The target is a C-type lysozyme inhibitor domain-containing protein from Alphaproteobacteria.

Target sequence: MFTRGLVFLSLALSTPALAATELADQATGAVYVLSDAVDGKVLLTSKADGGTDAYVLSQDTCYATHPIYGVGAWQAVDGGWRVMVQGTQILSFKGPAPLQNPACVPQ

Starting minibinder: SNLEGDIREIIRESMQELEAALLAILREFLRKLAEAPQNAEAHLEKFIHDLTAETIESIGRATQLIINRVREYLNQ

The two are predicted to dock like this:
């Protein structure tokens, strides 16, 4: 029962959204899918890994929350935006961040 | 106790707490999924987005608490 429940949750998280924006991490080329923003939150989901590699980006908190890595941060940077976890840049993307908050920048 | 035994116990307790938290999160996910709106695809899409985001955030917060507990032990 517990194992089957985890499998269903993983499958639900891995379903790609139709008409979603695809982005490639600048360092690795790994492809992520952005959801539309709903209530100041965006899902950033790995296309390849079946849904366990996903972040929830929050406009108000600058958080990028991951089920395995815990609570990180998204930040606008020159020419792009990035995801930081525990002081380490995990992902970097070209173009505008999917959310807007002047406080969500490197300090 | 010794360092290895202390770390093993912290991890064991944290994994038990994580399992309990994940079961609670799964029960809530299933309960909310059973209340999915019936009439419009846009309502369903928003519902799934919000439920997915809430679920990921709950799991990530539980993970962060475990990380903090291990970090505190290692820094004493």
């Amino acid at each position: 029962m517990f194992t089957r429940g985890l499998v269903f949750l993983s499958l639900a998280l891995s379903t790609p959204a139709l008409a979603a924006t695809e982005l490639a991490d600048q360092a690795t080329g790994a492809v992520y899918v952005l959801s539309d923003a709903v209530d100041g939150k965006v899902l950033l989901t790995s296309k390849a890994d079946g849904g366990t590699d996903a972040y929830v980006l929050s406009q108000d908190t600058c958080y990028a929350t991951h089920p395995i890595y815990g609570v990180g941060a998204w930040q606008a940077v020159d020419g792009g935006w990035r995801v930081m976890v525990q002081g380490t840049q995990i992902l970097s993307f070209k173009g505008p961040a999917p959310l807007q908050n002047p406080a969500c920048v490197p300090q | 106790s010794n360092l290895e035994g202390d770390i093993r116990e912290i991890i064991r307790e944290s994994m038990q707490e994580l399992e309990a938290a994940l079961l609670a999160i799964l029960r809530e996910f299933l309960r909310k999924l059973a209340e999915a709106p019936q009439n419009a695809e846009a309502h369903l899409e928003k519902f799934i987005h919000d439920l997915t985001a809430e679920t990921i955030e709950s799991i990530g917060r539980a993970t962060q608490l475990i990380i903090n507990r291990v970090r505190e032990y290692l820094n004493q």

Every structure and outcome here comes from prediction, not from measurement.

## Round 1: Leu22→Met

Does the Leu22→Met variant show enhanced predicted affinity over the starting design? No, the two are comparable. Position 22, in the binder's first helix, makes no lasting target contact with either of these hydrophobic side chains. The starting design remains the running best.

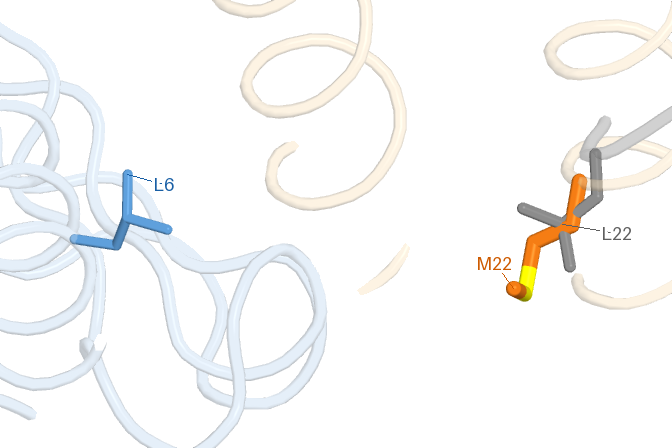
Leu22→Met near target Leu6, with the old side chain gray, the new one orange and the target blue. Throughout, dashed lines are the polar contacts of just the one model drawn; a bond that most other predictions lack is treated as absent in the text.

## Round 2: Ala53→Trp and Thr63→Ala

If Ala53→Trp and Thr63→Ala were made, would binding suffer? Yes, it is predicted to suffer badly. In the binder's second helix, Ala53 rests against target Val56, while Thr63 hydrogen-bonds to the backbone of target Pro67 and touches neighboring Ile68 and Gly70. The variant cannot be placed reliably on the target. Tryptophan may be too bulky, and alanine lacks the bonding hydroxyl, but their effects cannot be separated.

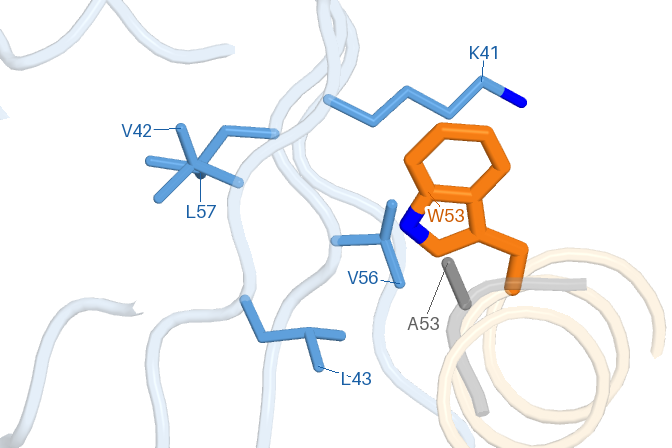
Ala53→Trp, laid onto the earlier pose, with target Lys41, Leu43 and Val56.

## Round 3: Arg71→Tyr

Is the Arg71→Tyr variant a stronger binder? No, it is expected to bind about as well. Arg71, late in the second helix, hydrogen-bonds to target Gln86, which tyrosine only grazes. Binder Gln64 picks up a hydrogen bond to Gln86, perhaps compensating. The change is not kept.

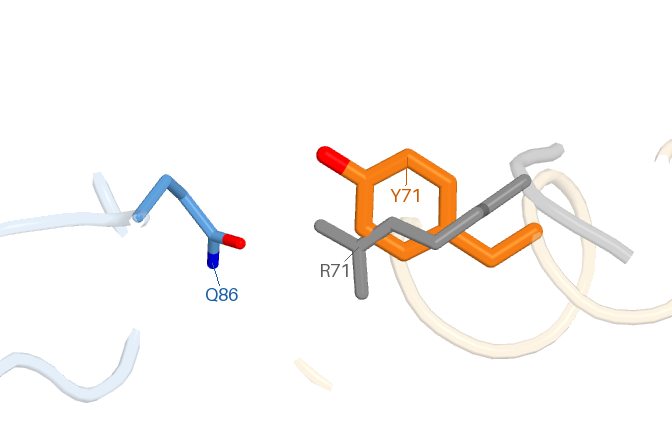
Arg71→Tyr beside target Gln86.

## Round 4: Leu23→Val

Does Leu23→Val make the binder stick better? No, modelled binding stays roughly where it is. Leu23 in the first helix leans on target Phe2, and the shorter valine loses that contact, which suggests it contributes little. Leucine stays.

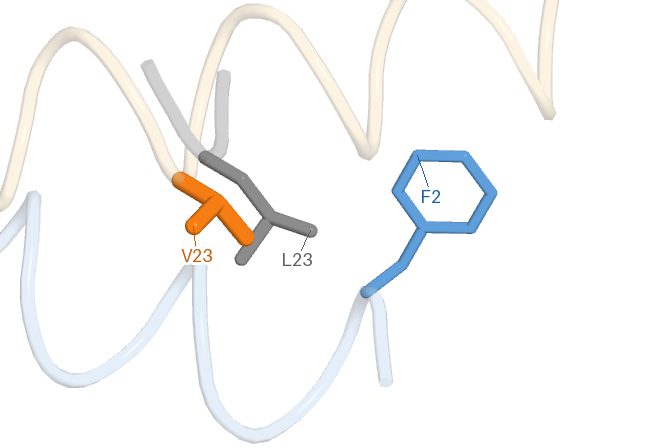
Leu23→Val near target Phe2.

## Round 5: Thr52→Ile and Ile59→Lys

Is binding diminished in the variant with Thr52→Ile and Ile59→Lys? No, predicted binding is enhanced, and both second-helix changes enter the running best. Thr52 touches target Leu13 and Leu43, whereas Ile52 keeps only Leu43. Lys59 lies against target Pro67 just as isoleucine does, and binder Thr63 loses contact with target Ile68. Isoleucine may suit the hydrophobic Leu43 better than polar threonine, but either change could account for the gain.

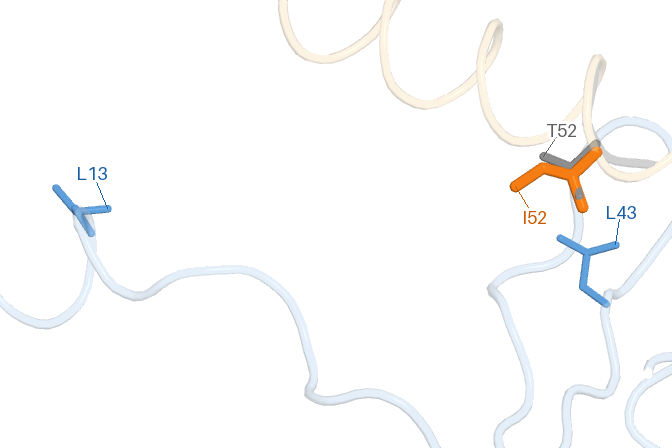
Thr52→Ile with target Leu13 and Leu43.

## Round 6: Gly60→His

Is it true that Gly60→His would leave binding unaffected? No, computed binding drops sharply. Gly60, in the second helix, skims target Thr65, His66, Pro67, Gly70 and Val71. With histidine, no dependable binding arrangement emerges. Glycine has no side chain, and the helix probably passes too close here to admit a ring.

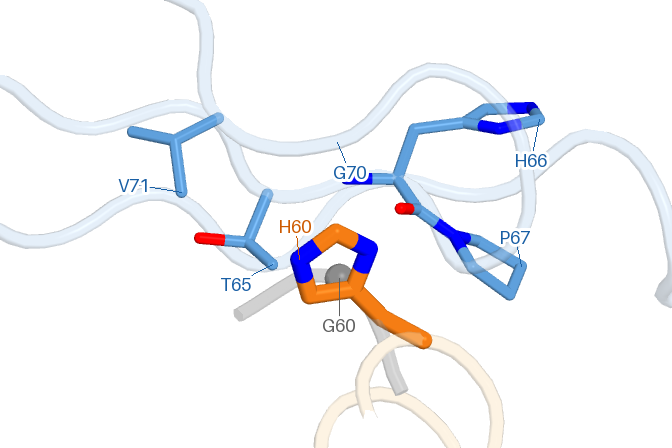
Gly60→His among target Thr65, His66, Pro67, Gly70 and Val71.

## Round 7: Glu57→Gln and Gln64→Lys

Do Glu57→Gln and Gln64→Lys enhance affinity over the running best? No, predicted affinity is greatly diminished. In the second helix, Gln57 still touches target Lys41 and Val56, but trades glutamate's salt bridge with Lys41 for hydrogen bonds to target Lys41 and Ser58. Lys64 stays against target Val71 without glutamine's hydrogen bond to its backbone. Either loss could matter.

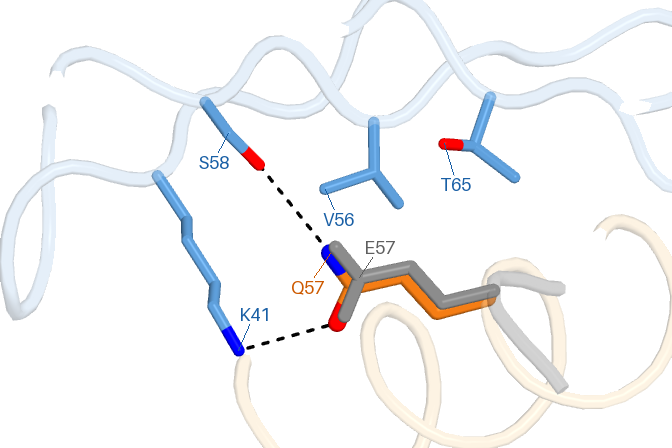
Glu57→Gln with target Lys41, Val56 and Ser58.

## Round 8: Ile56→Leu

If Ile56→Leu were made, would binding suffer? No, it is predicted to hold steady. Ile56, midway along the second helix, meets target Val56. Leucine, similarly sized and hydrophobic, keeps that contact and adds target Pro67 without evident benefit. Isoleucine stays.

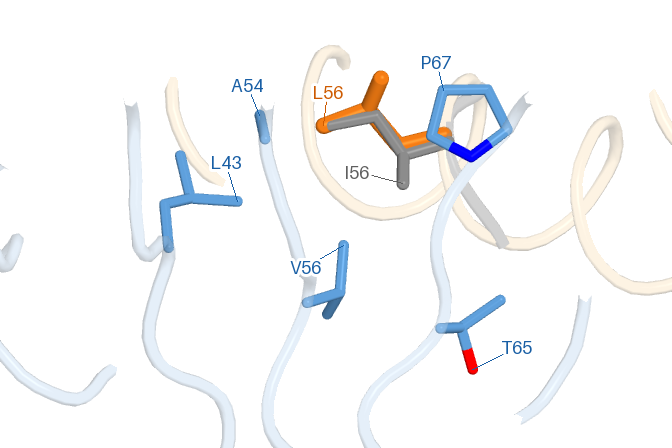
Ile56→Leu with target Val56 and Pro67.

## Round 9: Arg71→Glu

Is the Arg71→Glu variant a stronger binder? Yes, it is modelled as stronger and becomes the running best. Arginine's hydrogen bond to target Gln86 disappears, and glutamate finds no stable partner on the target. The charge is reversed, but the contacts do not explain the gain.

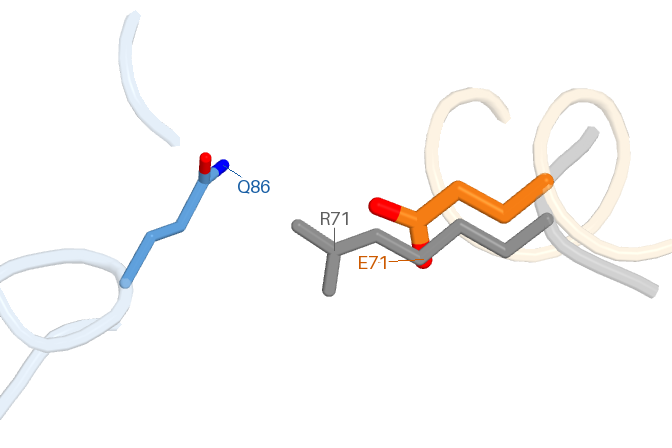
Arg71→Glu near target Gln86.

## Round 10: Gly60→Ala

Does Gly60→Ala help the binder stick to the target? No, it makes predicted binding worse. Alanine still brushes target Thr65, His66, Pro67 and Gly70, but not Val71. Binder Glu57 loses its packing against target Lys41, binder Thr63 its contact with target Gly70, and binder Gln64 its hydrogen bond to target Val71. Even a methyl group seems to nudge the helix away.

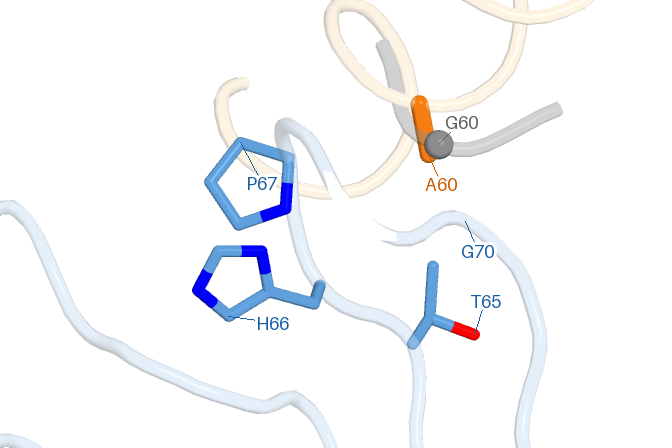
Gly60→Ala with target Thr65, His66, Pro67 and Gly70.

## Round 11: Gln64→Tyr

Is binding diminished in the Gln64→Tyr variant? Yes, computed binding is much diminished. Tyrosine still lies against target Val71 but lacks the hydrogen bond that glutamine's amide makes to that residue's backbone. The missing bond is a likely cause, though the ring's bulk may also count.

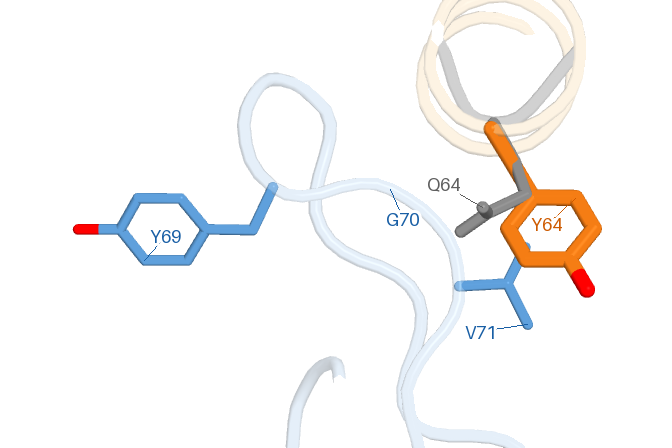
Gln64→Tyr beside target Tyr69, Gly70 and Val71.

## Round 12: Glu13→Lys and Ala36→Glu

Would Glu13→Lys and Ala36→Glu leave binding unaffected? Yes, predicted binding is essentially unaffected. Binder position 13 is in the first helix and position 36 is in a loop. Neither engages the target before or after, which may be why their charges seem to matter little. Neither change is kept.

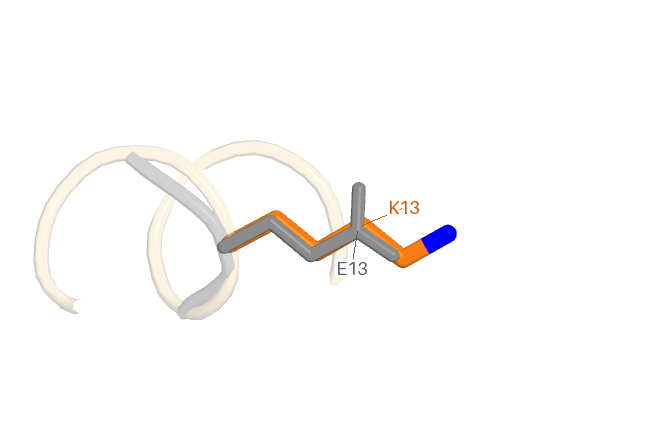
Glu13→Lys, with no target residue close enough to draw.

## Round 13: Gly60→Asn

Does the Gly60→Asn variant show enhanced affinity over the running best? No, expected affinity is far lower. Where glycine lightly touches the target loop around Pro67, asparagine leaves the binder without a trustworthy placement. Its amide can form hydrogen bonds, but there is probably no room for it.

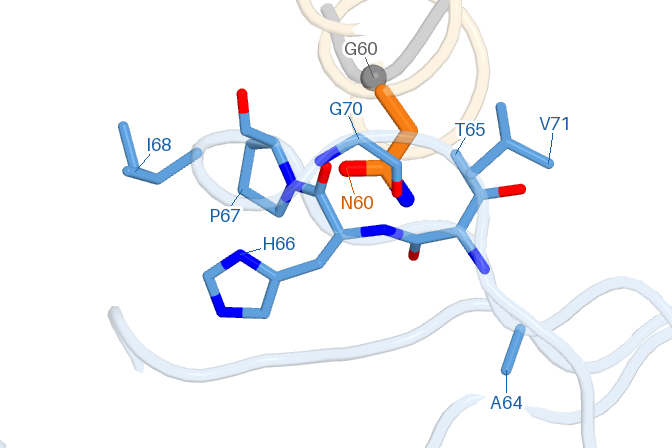
Gly60→Asn, laid onto the earlier pose, with target Thr65, His66, Pro67 and Gly70.

## Round 14: Lys46→Trp

If Lys46→Trp were made, would binding suffer? Yes, modelled binding suffers heavily. Lys46, early in the second helix, touches target Val38 and forms a salt bridge with target Asp39. Tryptophan instead meets target Lys41, Val42 and Leu43, and the binder sits differently. The new packing apparently cannot replace the charge pair and the original fit.

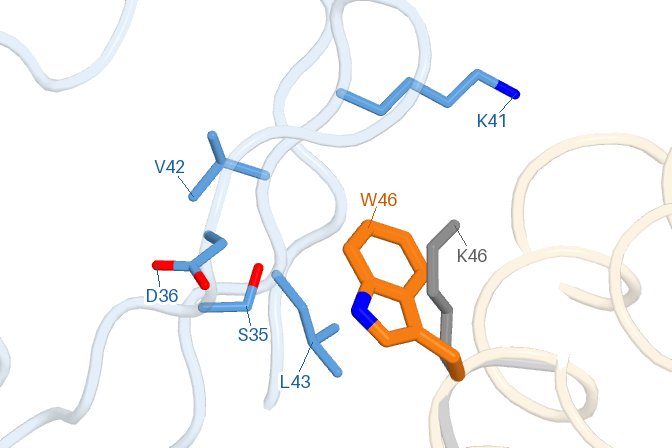
Lys46→Trp, with the old binder laid onto the new pose, near target Lys41, Val42 and Leu43.

## Round 15: Ile56→Trp and Gln64→Asn

Is the variant with Ile56→Trp and Gln64→Asn a stronger binder? No, it is predicted to be far weaker. Trp56 keeps the contact with target Val56 and adds target Ala54 and Pro67. Asn64 retains both the packing and the backbone hydrogen bond at target Val71. These contacts do not explain the loss, although a crowded ring or a shorter amide might strain the fit.

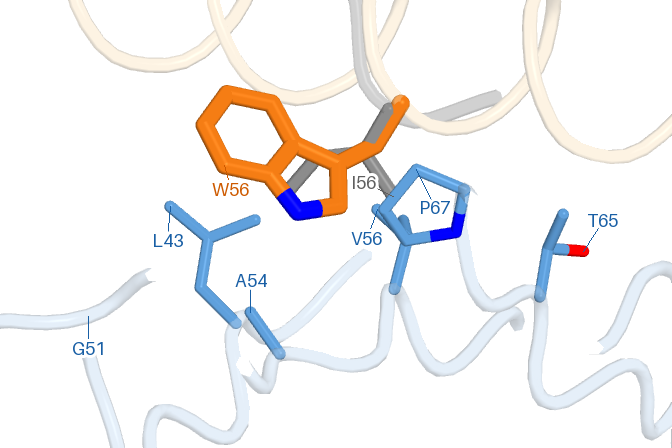
Ile56→Trp with target Ala54, Val56 and Pro67.

## Round 16: Gly60→Ser

Does Gly60→Ser make the binder stick better? No, computed binding is much worse. Serine gains a hydrogen bond to the backbone of target His66, yet binder Glu57, Thr63 and Gln64 lose the same contacts as with alanine. Since alanine, histidine and asparagine also fare poorly here, space seems to matter more than polarity.

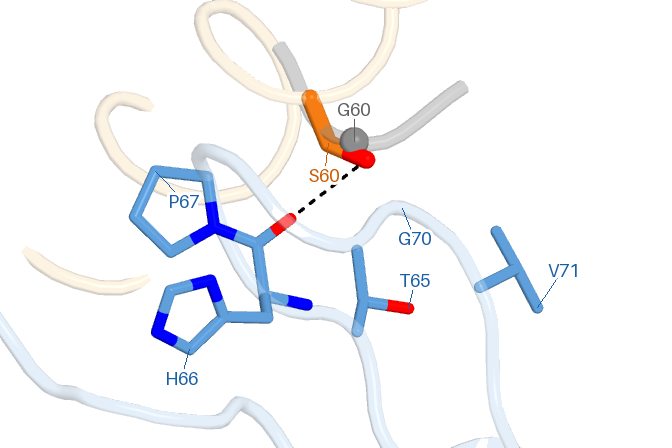
Gly60→Ser with target His66, Pro67, Gly70 and Val71.

## Round 17: His49→Phe

Is binding diminished in the His49→Phe variant? No, it is predicted to be enhanced, and Phe49 joins the running best. In the second helix, His49 sits against target Val38, Lys41 and Leu43 and hydrogen-bonds to the Lys41 backbone. Phenylalanine gives up that bond, keeps the packing and adds target Val42, while binder Lys46 loses touch with target Val38. A nonpolar ring probably suits this largely hydrophobic strand surface better.

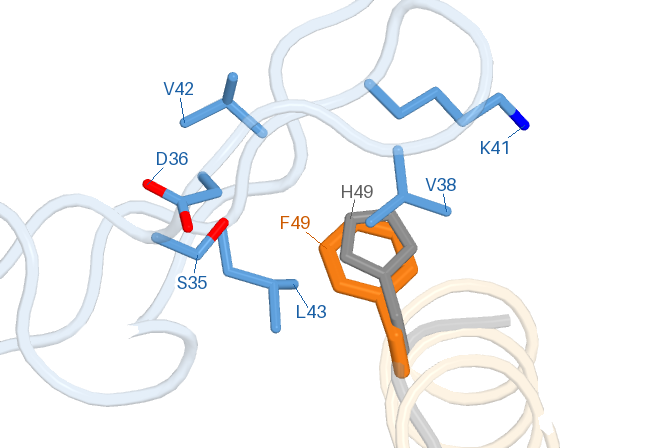
His49→Phe with target Val38, Lys41, Val42 and Leu43.

## Round 18: Arg61→Lys

Is it true that Arg61→Lys would leave binding unaffected? Yes, modelled binding is essentially unchanged. At this second-helix position, both side chains are positive and only graze target Thr65 and Val71. Arginine stays.

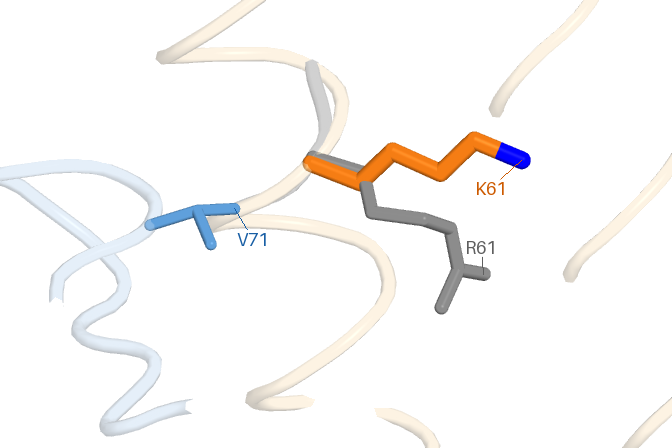
Arg61→Lys near target Val71.

## Round 19: Ile56→Tyr

Does the Ile56→Tyr variant show enhanced affinity over the running best? No, predicted affinity is diminished. Tyrosine keeps isoleucine's contact with target Val56, reaches target Leu43, Ala54 and Pro67, and hydrogen-bonds to the backbone of target Gly51. More contacts need not mean a better fit: since leucine is tolerated, the site may prefer a medium aliphatic side chain.

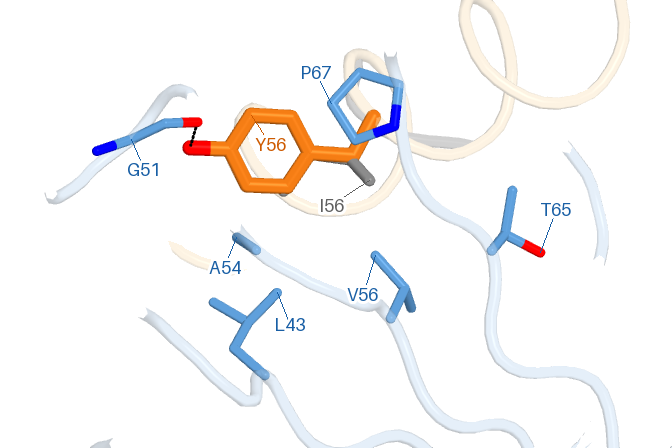
Ile56→Tyr with target Leu43, Gly51, Ala54, Val56 and Pro67.

## What does this target want from a binder?

The best design overall carries His49→Phe, Thr52→Ile, Ile59→Lys and Arg71→Glu. It is predicted to bind far better than the starting design, with a confidently modelled interface.

Final sequence: SNLEGDIREIIRESMQELEAALLAILREFLRKLAEAPQNAEAHLEKFIFDLIAETIESKGRATQLIINRVEEYLNQ

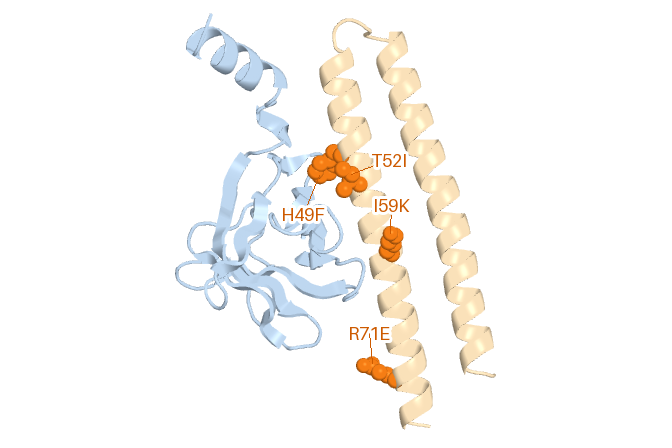
The final complex, with the target pale blue, the binder pale orange and side chains that differ from the start as orange spheres.

The predictions favor an interface carried by the binder's second helix, with hydrophobic side chains facing the target's strands. Phe49 covers target Val38, Lys41, Val42 and Leu43, Ile52 meets target Leu43, and Ala53 and Ile56 meet target Val56. Salt bridges flank this patch, from binder Lys46 to target Asp39 and from binder Glu57 to target Lys41.

Farther along the helix, they favor glycine at position 60, with Thr63 and Gln64 hydrogen-bonding to the target backbone at Pro67 and Val71, respectively. Binder Lys59 rests on target Pro67, though its value cannot be separated from that of Ile52. Glutamate is preferred at binder position 71 despite making no lasting contact.

The predictions argue against adding a side chain at binder position 60, and against large aromatic rings at 46, 56 and 64. Keeping Ala53, Glu57 and Thr63 also looks prudent, although that evidence comes only from paired changes.